# Side-chain replacements in a minibinder against a DUF2284 protein

The site posed a problem of mixed chemistry: a binder had to cover exposed aromatic and aliphatic side chains while accommodating the charges and backbone polar groups beside them. The target was a DUF2284 domain-containing protein from Clostridiaceae, possibly a single domain of it, and the binder was a 66-residue minibinder. All structures and outcomes below were computed, and none was confirmed by experiment.

Target sequence: MDKIKVLKNYINTKNIDFMQEISPKELLVSQKVRDACIKNKCGQYNNNFMCPPYVGEIEDFLKKLEGYTKGFLIFVKDKIDDPSDLNQFYKSATILHEIMLDIEKKGKELGFHKAFALIGGNCRLCDVCNAKLGKDNCINPKMARPSLEAVGIDVIHTCSQKGITIEFRKDEVIWVGLLLV

Starting binder: MILEIEMSEEEYRIFYEYMQSLSLLLPEEDVPDGEPYAESELYERDGKTYAKVEIYRVTEETRRRR

The two are predicted to dock like this:
């Protein structure tokens, strides 16, 4: 059986809302997305090993993309009834991170040895990232993953080009991951 | 759309992270035609702290007026 078809079938067994196949060439990567991270309004710039500057420059990611032929956008949604309740907001982000690691592992088992996952939102494996504590090393190096925005992917425009509308909603959260193979 | 939600500065950083994860906070000039973008700020009113979120959509007509 075609390895891509096996991988797609496996992804569809996961608790996701949907998946969209995408070519790496269709990913819109822009310094303007990274420029927003430098403003540090979320507080994670220089304080998270999976965020700028530790994650590298967009040119590093663009070079990495040359080694991939297929991508899968992964969408996880959840209802929220209080947008100020942080637990409601991040429950689904954590689920996405776990799913992304699982499907990355499956991709490697199928022979996609360079399979690489990106998550939505910053890495939250630790309560406080060691980068913020001034330490040199991530304590979860095998599980930590960068976000799409941290490497410069314009999520809303990339999705729009695939016919997927991302909208802000006060009663729902959506997190977007990407698997490269 | 305009949305105002009471939240602390700490809660707002996380809310901002979410909008940023979707590329909703890019400046209007960097947003493709027909796509939404957001403007957001944290402000105080009557001793309480609120997040304001304004959702706009770029059209060719709005760009030409500039």
């Amino acid at each position: 059986m075609d390895k891509i078809k096996v991988l797609k079938n496996y992804i569809n067994t996961k608790n996701i809302d949907f998946m969209q196949e995408i070519s790496p060439k269709e990913l819109l990567v822009s310094q303007k997305v990274r420029d927003a991270c430098i403003k540090n309004k979320c507080g994670q710039y220089n304080n998270n090993f999976m965020c700028p500057p530790y994650v590298g420059e967009i040119e590093d990611f663009l070079k990495k993309l040359e080694g991939y032929t297929k991508g899968f956008l992964i969408f996880v949604k959840d209802k929220i009834d209080d947008p100020s309740d942080l637990n409601q907001f991040y429950k689904s982000a954590t689920i996405l991170h776990e799913i992304m690691l699982d499907i990355e592992k499956k991709g490697k088992e199928l022979g996609f040895h360079k399979a690489f996952a990106l998550i939505g939102g910053n890495c939250r494996l630790c309560d406080v990232c060691n980068a913020k504590l001034g330490k040199d090393n991530c304590i979860n190096p095998k599980m930590a993953r960068p976000s799409l925005e941290a490497v410069g992917i314009d999520v809303i425009h990339t999705c729009s080009q695939k016919g997927i509308t991302i909208e802000f909603r006060k009663d729902e959260v959506i997190w977007v991951g990407l698997l490269l193979v | 759309m305009i949305l105002e939600i009471e939240m602390s500065e700490e809660e707002y950083r996380i809310f901002y992270e979410y909008m940023q994860s979707l590329s909703l906070l890019l400046p209007e000039e960097d947003v493709p035609d027909g796509e939404p973008y957001a403007e957001s700020e944290l402000y105080e009113r009557d001793g309480k702290t609120y997040a304001k979120v304004e959702i706009y959509r770029v059209t060719e007509e709005t760009r030409r007026r500039r």

In the starting model, the binder's first helix lay against target F89, Y90 and I174. The following loop ran past target D154 and I156, and the binder's strands reached target F168.

## E10→K, F15→L, E35→A

In the binder's helix, E10 had no steady partner and F15 touched target F89 and F168. Strand residue E35 hydrogen-bonded to target S160. The mutant was annotated as affinity-preserving in the prediction, so the starting design stayed.

K10 reached target L86, L15 kept only target F168, and A35 met target I156. Neither the ring nor the hydrogen bond seemed essential, although gains could have masked losses.

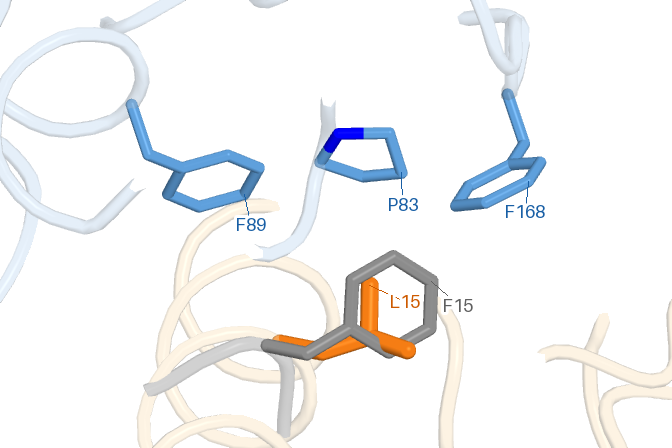
F15→L beside target P83, F89 and F168, with the old side chain gray, the new one orange and target residues blue. In every panel, a dashed line is a polar contact in that particular model; some don't hold up in repeat predictions, and the text doesn't count them.

## L3→F, Q20→H, Y37→R

Binder L3, on the first strand, rested against target F168 and K170. Helix residue Q20 grazed target A36, C37 and E149, while Y37 on the second strand had no lasting contact. Together, these replacements were predicted to help binding, and all were carried forward.

F3 kept the same partners, H20 settled against target V33, C37 and E149, and R37 brushed target I156. Fuller packing by the new rings may have helped, but no replacement was isolated.

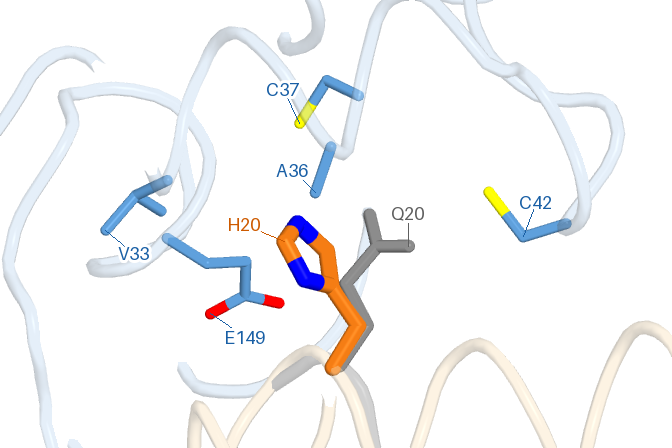
Q20→H among target V33, A36, C37, C42 and E149.

## M19→L

Helix residue M19 had lost its contact with target F168 in the previous step. With M19→L, the binder ranked above the best design so far in predicted binding, and leucine was kept.

L19 restored the contact with target F168. Branched and less flexible than methionine, leucine probably presented a steadier nonpolar surface to the ring.

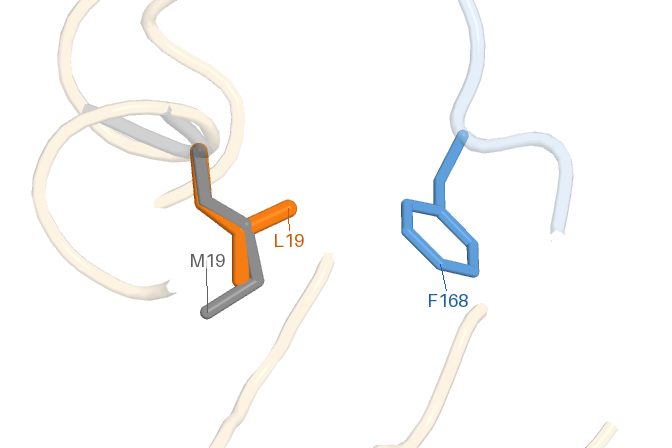
M19→L beside target F168.

## M7→H, I14→V, L22→E

Loop residue M7 touched target S84, and helix residue I14 touched target L86, F89 and Y90. Farther along the helix, L22 lay against target I166 and I174 and made a backbone hydrogen bond to target I156. Carrying these replacements, the binder was expected to be far weaker than the best design so far, and it was dropped.

H7 lost its contact, whereas V14 kept its partners. E22 retained the backbone bond but left both isoleucines. A carboxylate in that nonpolar spot was the likeliest cost, though the other replacements may have contributed.

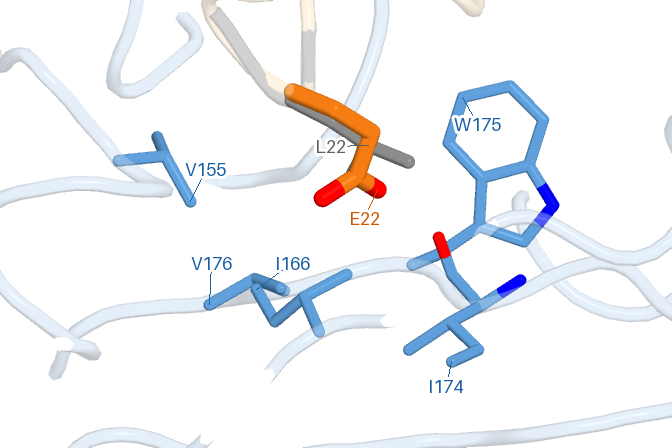
L22→E near target V155, I166, I174, W175 and V176.

## L26→R, R37→W, R57→G

Loop residue L26 contacted target V33 and D154. On the binder's strands, R37 skimmed target I156 and R57 formed a salt bridge with target E167. The computed verdict for this entry was an impaired binder, and nothing was kept.

R26 traded its packing for a salt bridge to target D154, while W37 and G57 made no steady contact. The new ion pair may not have repaid those losses, and glycine could also have loosened its strand.

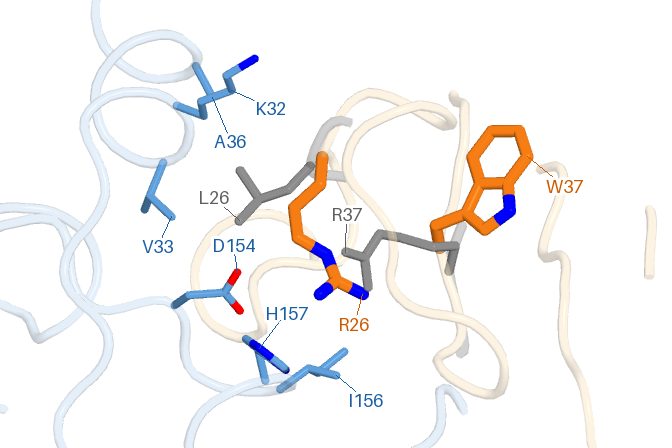
L26→R and R37→W near target K32, V33, D154 and I156.

## L25→D, E35→V, I55→S

Loop residue L25 had no regular partner. On the strands, E35 touched and hydrogen-bonded to target H157, and I55 met target F168. Against the best design so far, this set was predicted to give a better binder, and it was adopted.

D25 grazed target A36, V35 leaned on target I156, and S55 stayed against target F168. Valine suits strands and aspartate suits exposed loops, so either could have helped, but their effects were not separated.

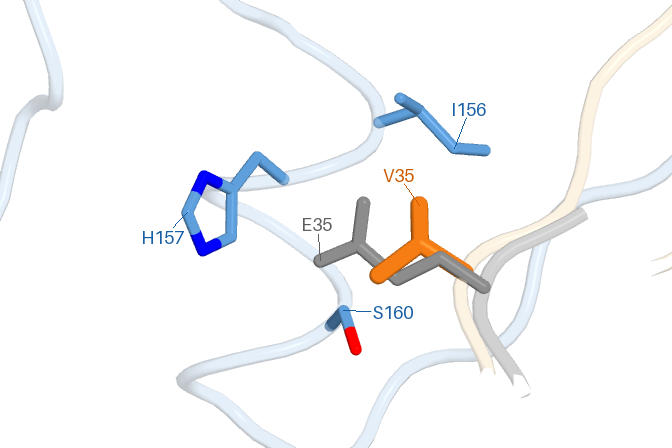
E35→V beside target I156, H157 and S160.

## F3→L, L22→F, A38→V

Binder F3 covered target F168 and K170, L22 held target I166, I174 and the I156 backbone, and strand residue A38 just reached target F168. The prediction marked this mutant as sharply affinity-lowering, and it was discarded.

L3 kept its partners and V38 pressed against target F168. F22 now lay on target I166, E167 and F168, without the I174 contact or the backbone bond. Added bulk at binder positions 22 and 38 may have displaced the end of the helix.

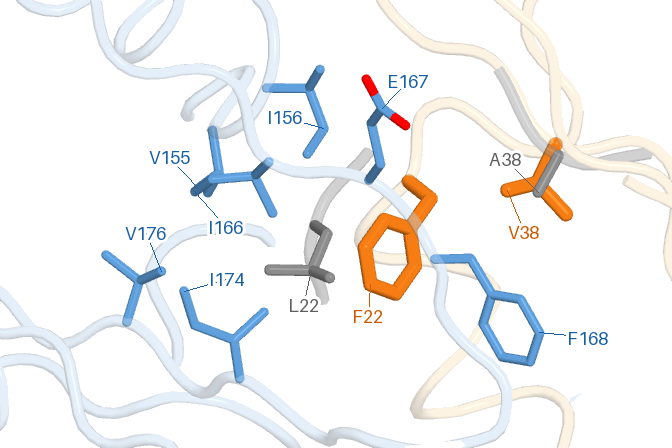
L22→F and A38→V near target I156, I166, E167, F168 and I174.

## I5→F

Next came I5→F on the binder's first strand, where isoleucine touched target P83. Modelled binding was about unchanged, so isoleucine stayed.

F5 reached target F168 and K170 as well as P83. Losses elsewhere, including binder S23 leaving target I156, may have offset the wider coverage.

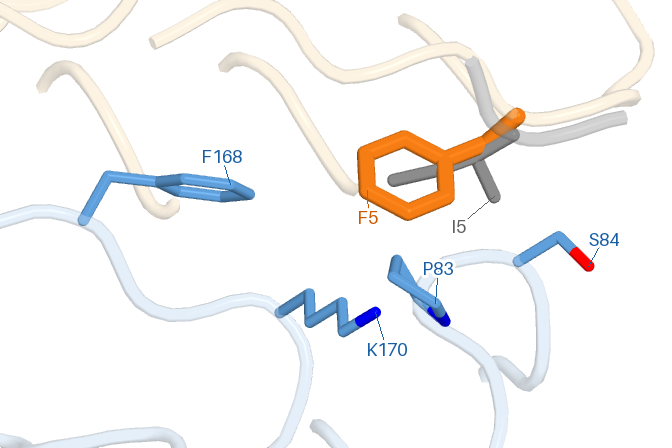
I5→F among target P83, S84, F168 and K170.

## F15→E

Helix residue F15 sat against target F89 and F168. With F15→E, predicted binding fell far below that of the best design so far, and the mutant was rejected.

E15 still touched target F89 but no longer F168. Since leucine had been tolerated here in the first mutant, the likely problem was stripping water from a charge between aromatic rings, more than losing the binder's own ring.

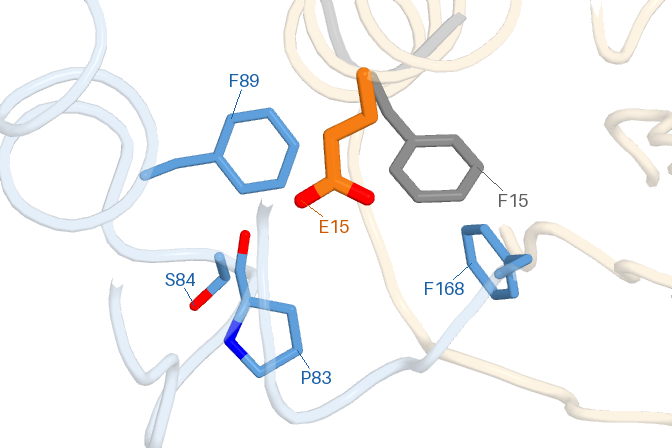
F15→E near target P83, S84, F89 and F168.

## L22→F

This time binder L22, in contact with target I166, I174 and the I156 backbone, was replaced alone. Carrying L22→F, the binder was modelled as weaker than the best design so far, and leucine remained.

F22 preserved those contacts and added packing against target I156, W175 and V176, but binder E17 lost its hydrogen bond to the target N122 backbone. The ring probably fitted only by shifting the helix. The larger drop when F3→L and A38→V accompanied it suggested that one or both had added harm.

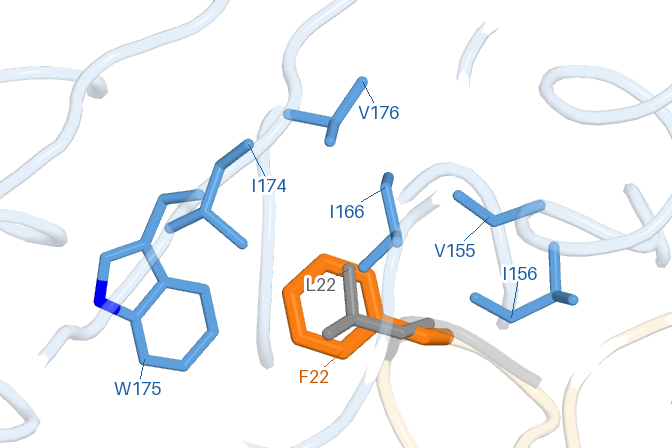
L22→F among target I156, I166, I174, W175 and V176.

## F3→A, L22→Q, R57→L

Binder F3 lay on target F168 and K170, L22 lay on target I166 and I174, and R57 now only brushed target T165. This entry's predicted verdict was impaired binding, so it was set aside.

A3 lost target F168, and L57 had no steady partner. Q22 kept target I166 and the backbone bond, but exchanged packing on target I174 for a hydrogen bond to its backbone. Reduced nonpolar coverage at binder positions 3 and 22 was a plausible cause.

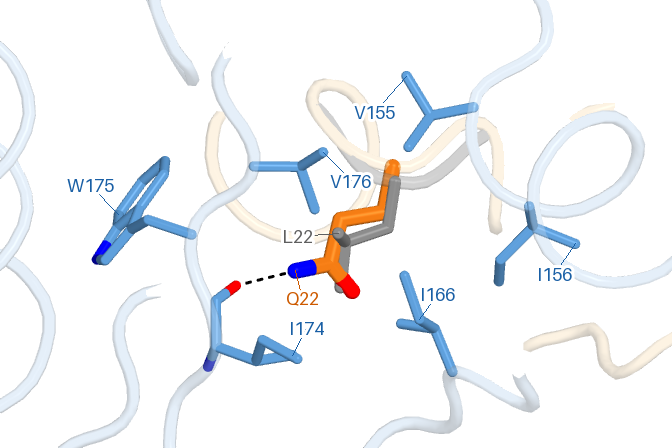
L22→Q near target I156, I166, I174 and W175.

## I5→L, E6→K, D25→M

On the first strand, I5 touched target P83 and E6 grazed target S84. Loop residue D25 lightly met target A36. Against the best design so far, these replacements were predicted to leave binding essentially unchanged, and none was kept.

L5 and K6 reproduced the old contacts, while M25 found no stable partner. The conservative change and the two peripheral ones apparently altered little that mattered.

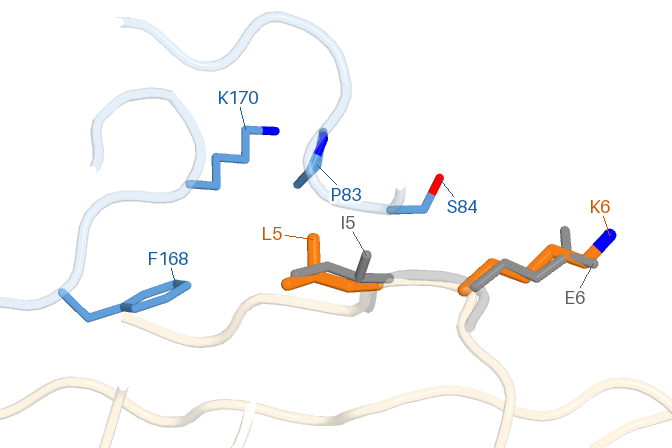
I5→L and E6→K beside target P83, S84, F168 and K170.

## P36→E

Binder P36, in the second strand, rested on target I156, I166 and E167. The mutant was annotated as preserving predicted affinity, and proline stayed.

E36 left the isoleucines and hydrogen-bonded to the target F168 backbone, while lying against the like-charged target E167. The new bond may have balanced the repulsion and lost packing.

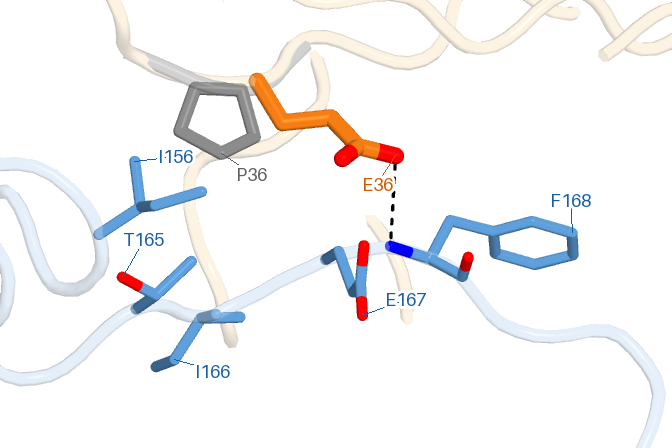
P36→E near target I156, I166, E167 and F168.

## I5→F, F15→L, E28→P

Binder I5 touched target P83, F15 touched target F89 and F168, and loop residue E28 had no steady contact. This combination was computed to help binding, and it became the best design so far.

F5 spanned target P83, F168 and K170, L15 kept target F168, and P28 found no partner. Binder M7 also regained target S84. I5→F alone had been neutral, as had the earlier mutant containing F15→L. The larger and smaller side chains may have fitted together around target F168, or proline may have stiffened the loop. The contacts did not settle which.

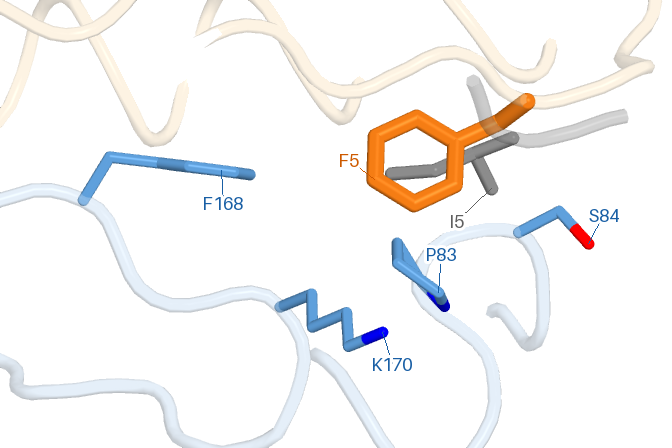
I5→F with target P83, S84, F168 and K170.

## M7→A

Loop residue M7 leaned on target S84. With M7→A, the binder ranked below the best design so far in expected affinity, and methionine was retained.

A7 lost that contact, and nearby binder F5 came away from target P83, F168 and K170. Methionine therefore seemed to support the neighbouring strand's position as well as touching the target.

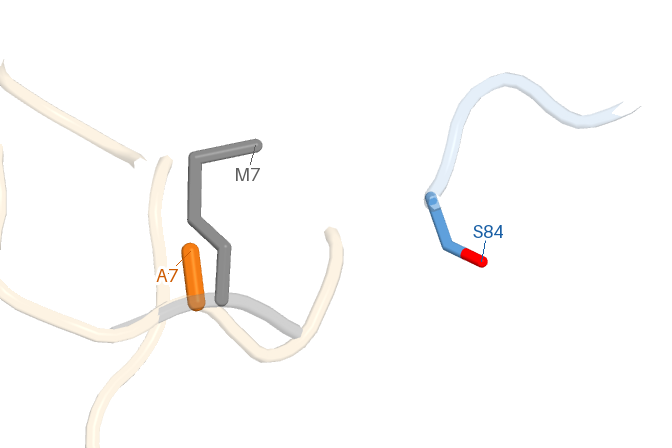
M7→A beside target S84.

## Y16→W

Helix residue Y16 lay against target K41 and C42. Carrying Y16→W, the binder was predicted to be about as strong as the best design so far, so tyrosine stayed.

W16 kept both partners and added target A36, while binder Y12 lost its hydrogen bond to target K41. This edge apparently had room for a larger ring without rewarding it.

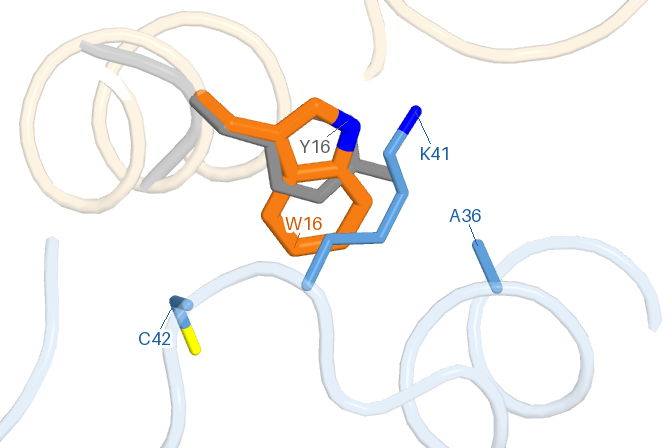
Y16→W near target A36, K41 and C42.

## F3→S, L26→R, E29→D

Binder F3 covered target F168 and K170. In the loop, L26 touched target V33 and D154, and E29 skimmed target K32. The modelled verdict on this entry was an impaired binder, and it was not kept.

S3 only grazed target F168, which binder L15 also left. R26 lost target V33 but touched target K32 and formed a salt bridge with target D154, while D29 paired with target K32. The new ion pairs probably failed to compensate for lost nonpolar packing, though the cost could not be assigned to one replacement.

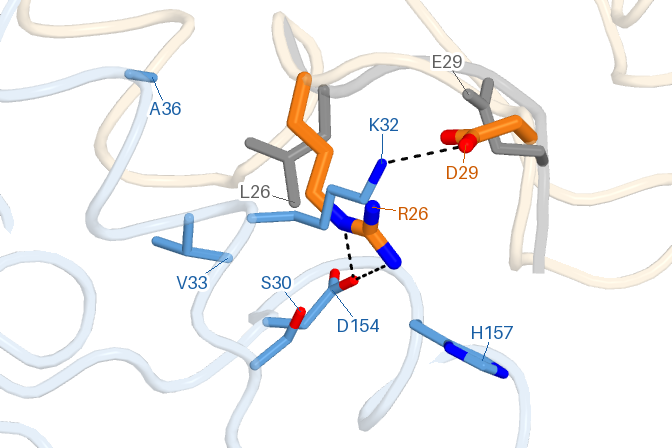
L26→R and E29→D near target K32, V33, D154 and H157.

## The resulting design

The overall best design carried L3→F, I5→F, F15→L, M19→L, Q20→H, L25→D, E28→P, E35→V, Y37→R and I55→S. Its predicted binding was far better than the starting design's, and its interface was modelled with confidence.

Final binder: MIFEFEMSEEEYRILYEYLHSLSLDLPPEDVPDGVPRAESELYERDGKTYAKVESYRVTEETRRRR

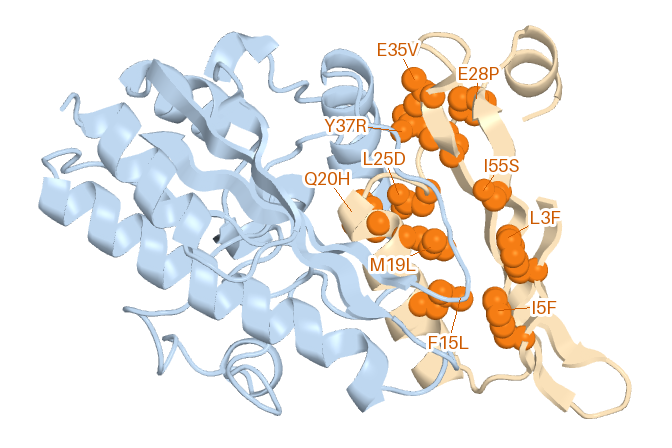
The whole final complex, with the target pale blue, the binder pale orange and side chains that differ from the start as orange spheres.

## What this target wants from a binder

The predictions favored nonpolar side chains around target F168, supplied by binder F3, F5, L15 and L19. Only leucine at position 19 showed a benefit in isolation. At binder position 22, against target I166 and I174, they favored leucine: phenylalanine alone lowered predicted binding, as did mutants containing glutamine or glutamate. At position 7, methionine was favored over alanine.

Polar contacts surrounded this packing. Binder E17 engaged target Y90, N122 and R124, Y18 bonded to the target I174 backbone, and S23 bonded to the target I153 and V155 backbones, although none of these positions was varied. Binder H20 and V35 arrived in favorable combinations, while positions 6, 10, 16 and 36 appeared tolerant of the replacements tried.

The predictions argued against a carboxylate at binder position 15 and probably 22, and against extra bulk at 22. Less directly, they disfavored small residues at position 3 and arginine in place of L26. Overall, they favored keeping well-fitted nonpolar contacts over trading them for new salt bridges.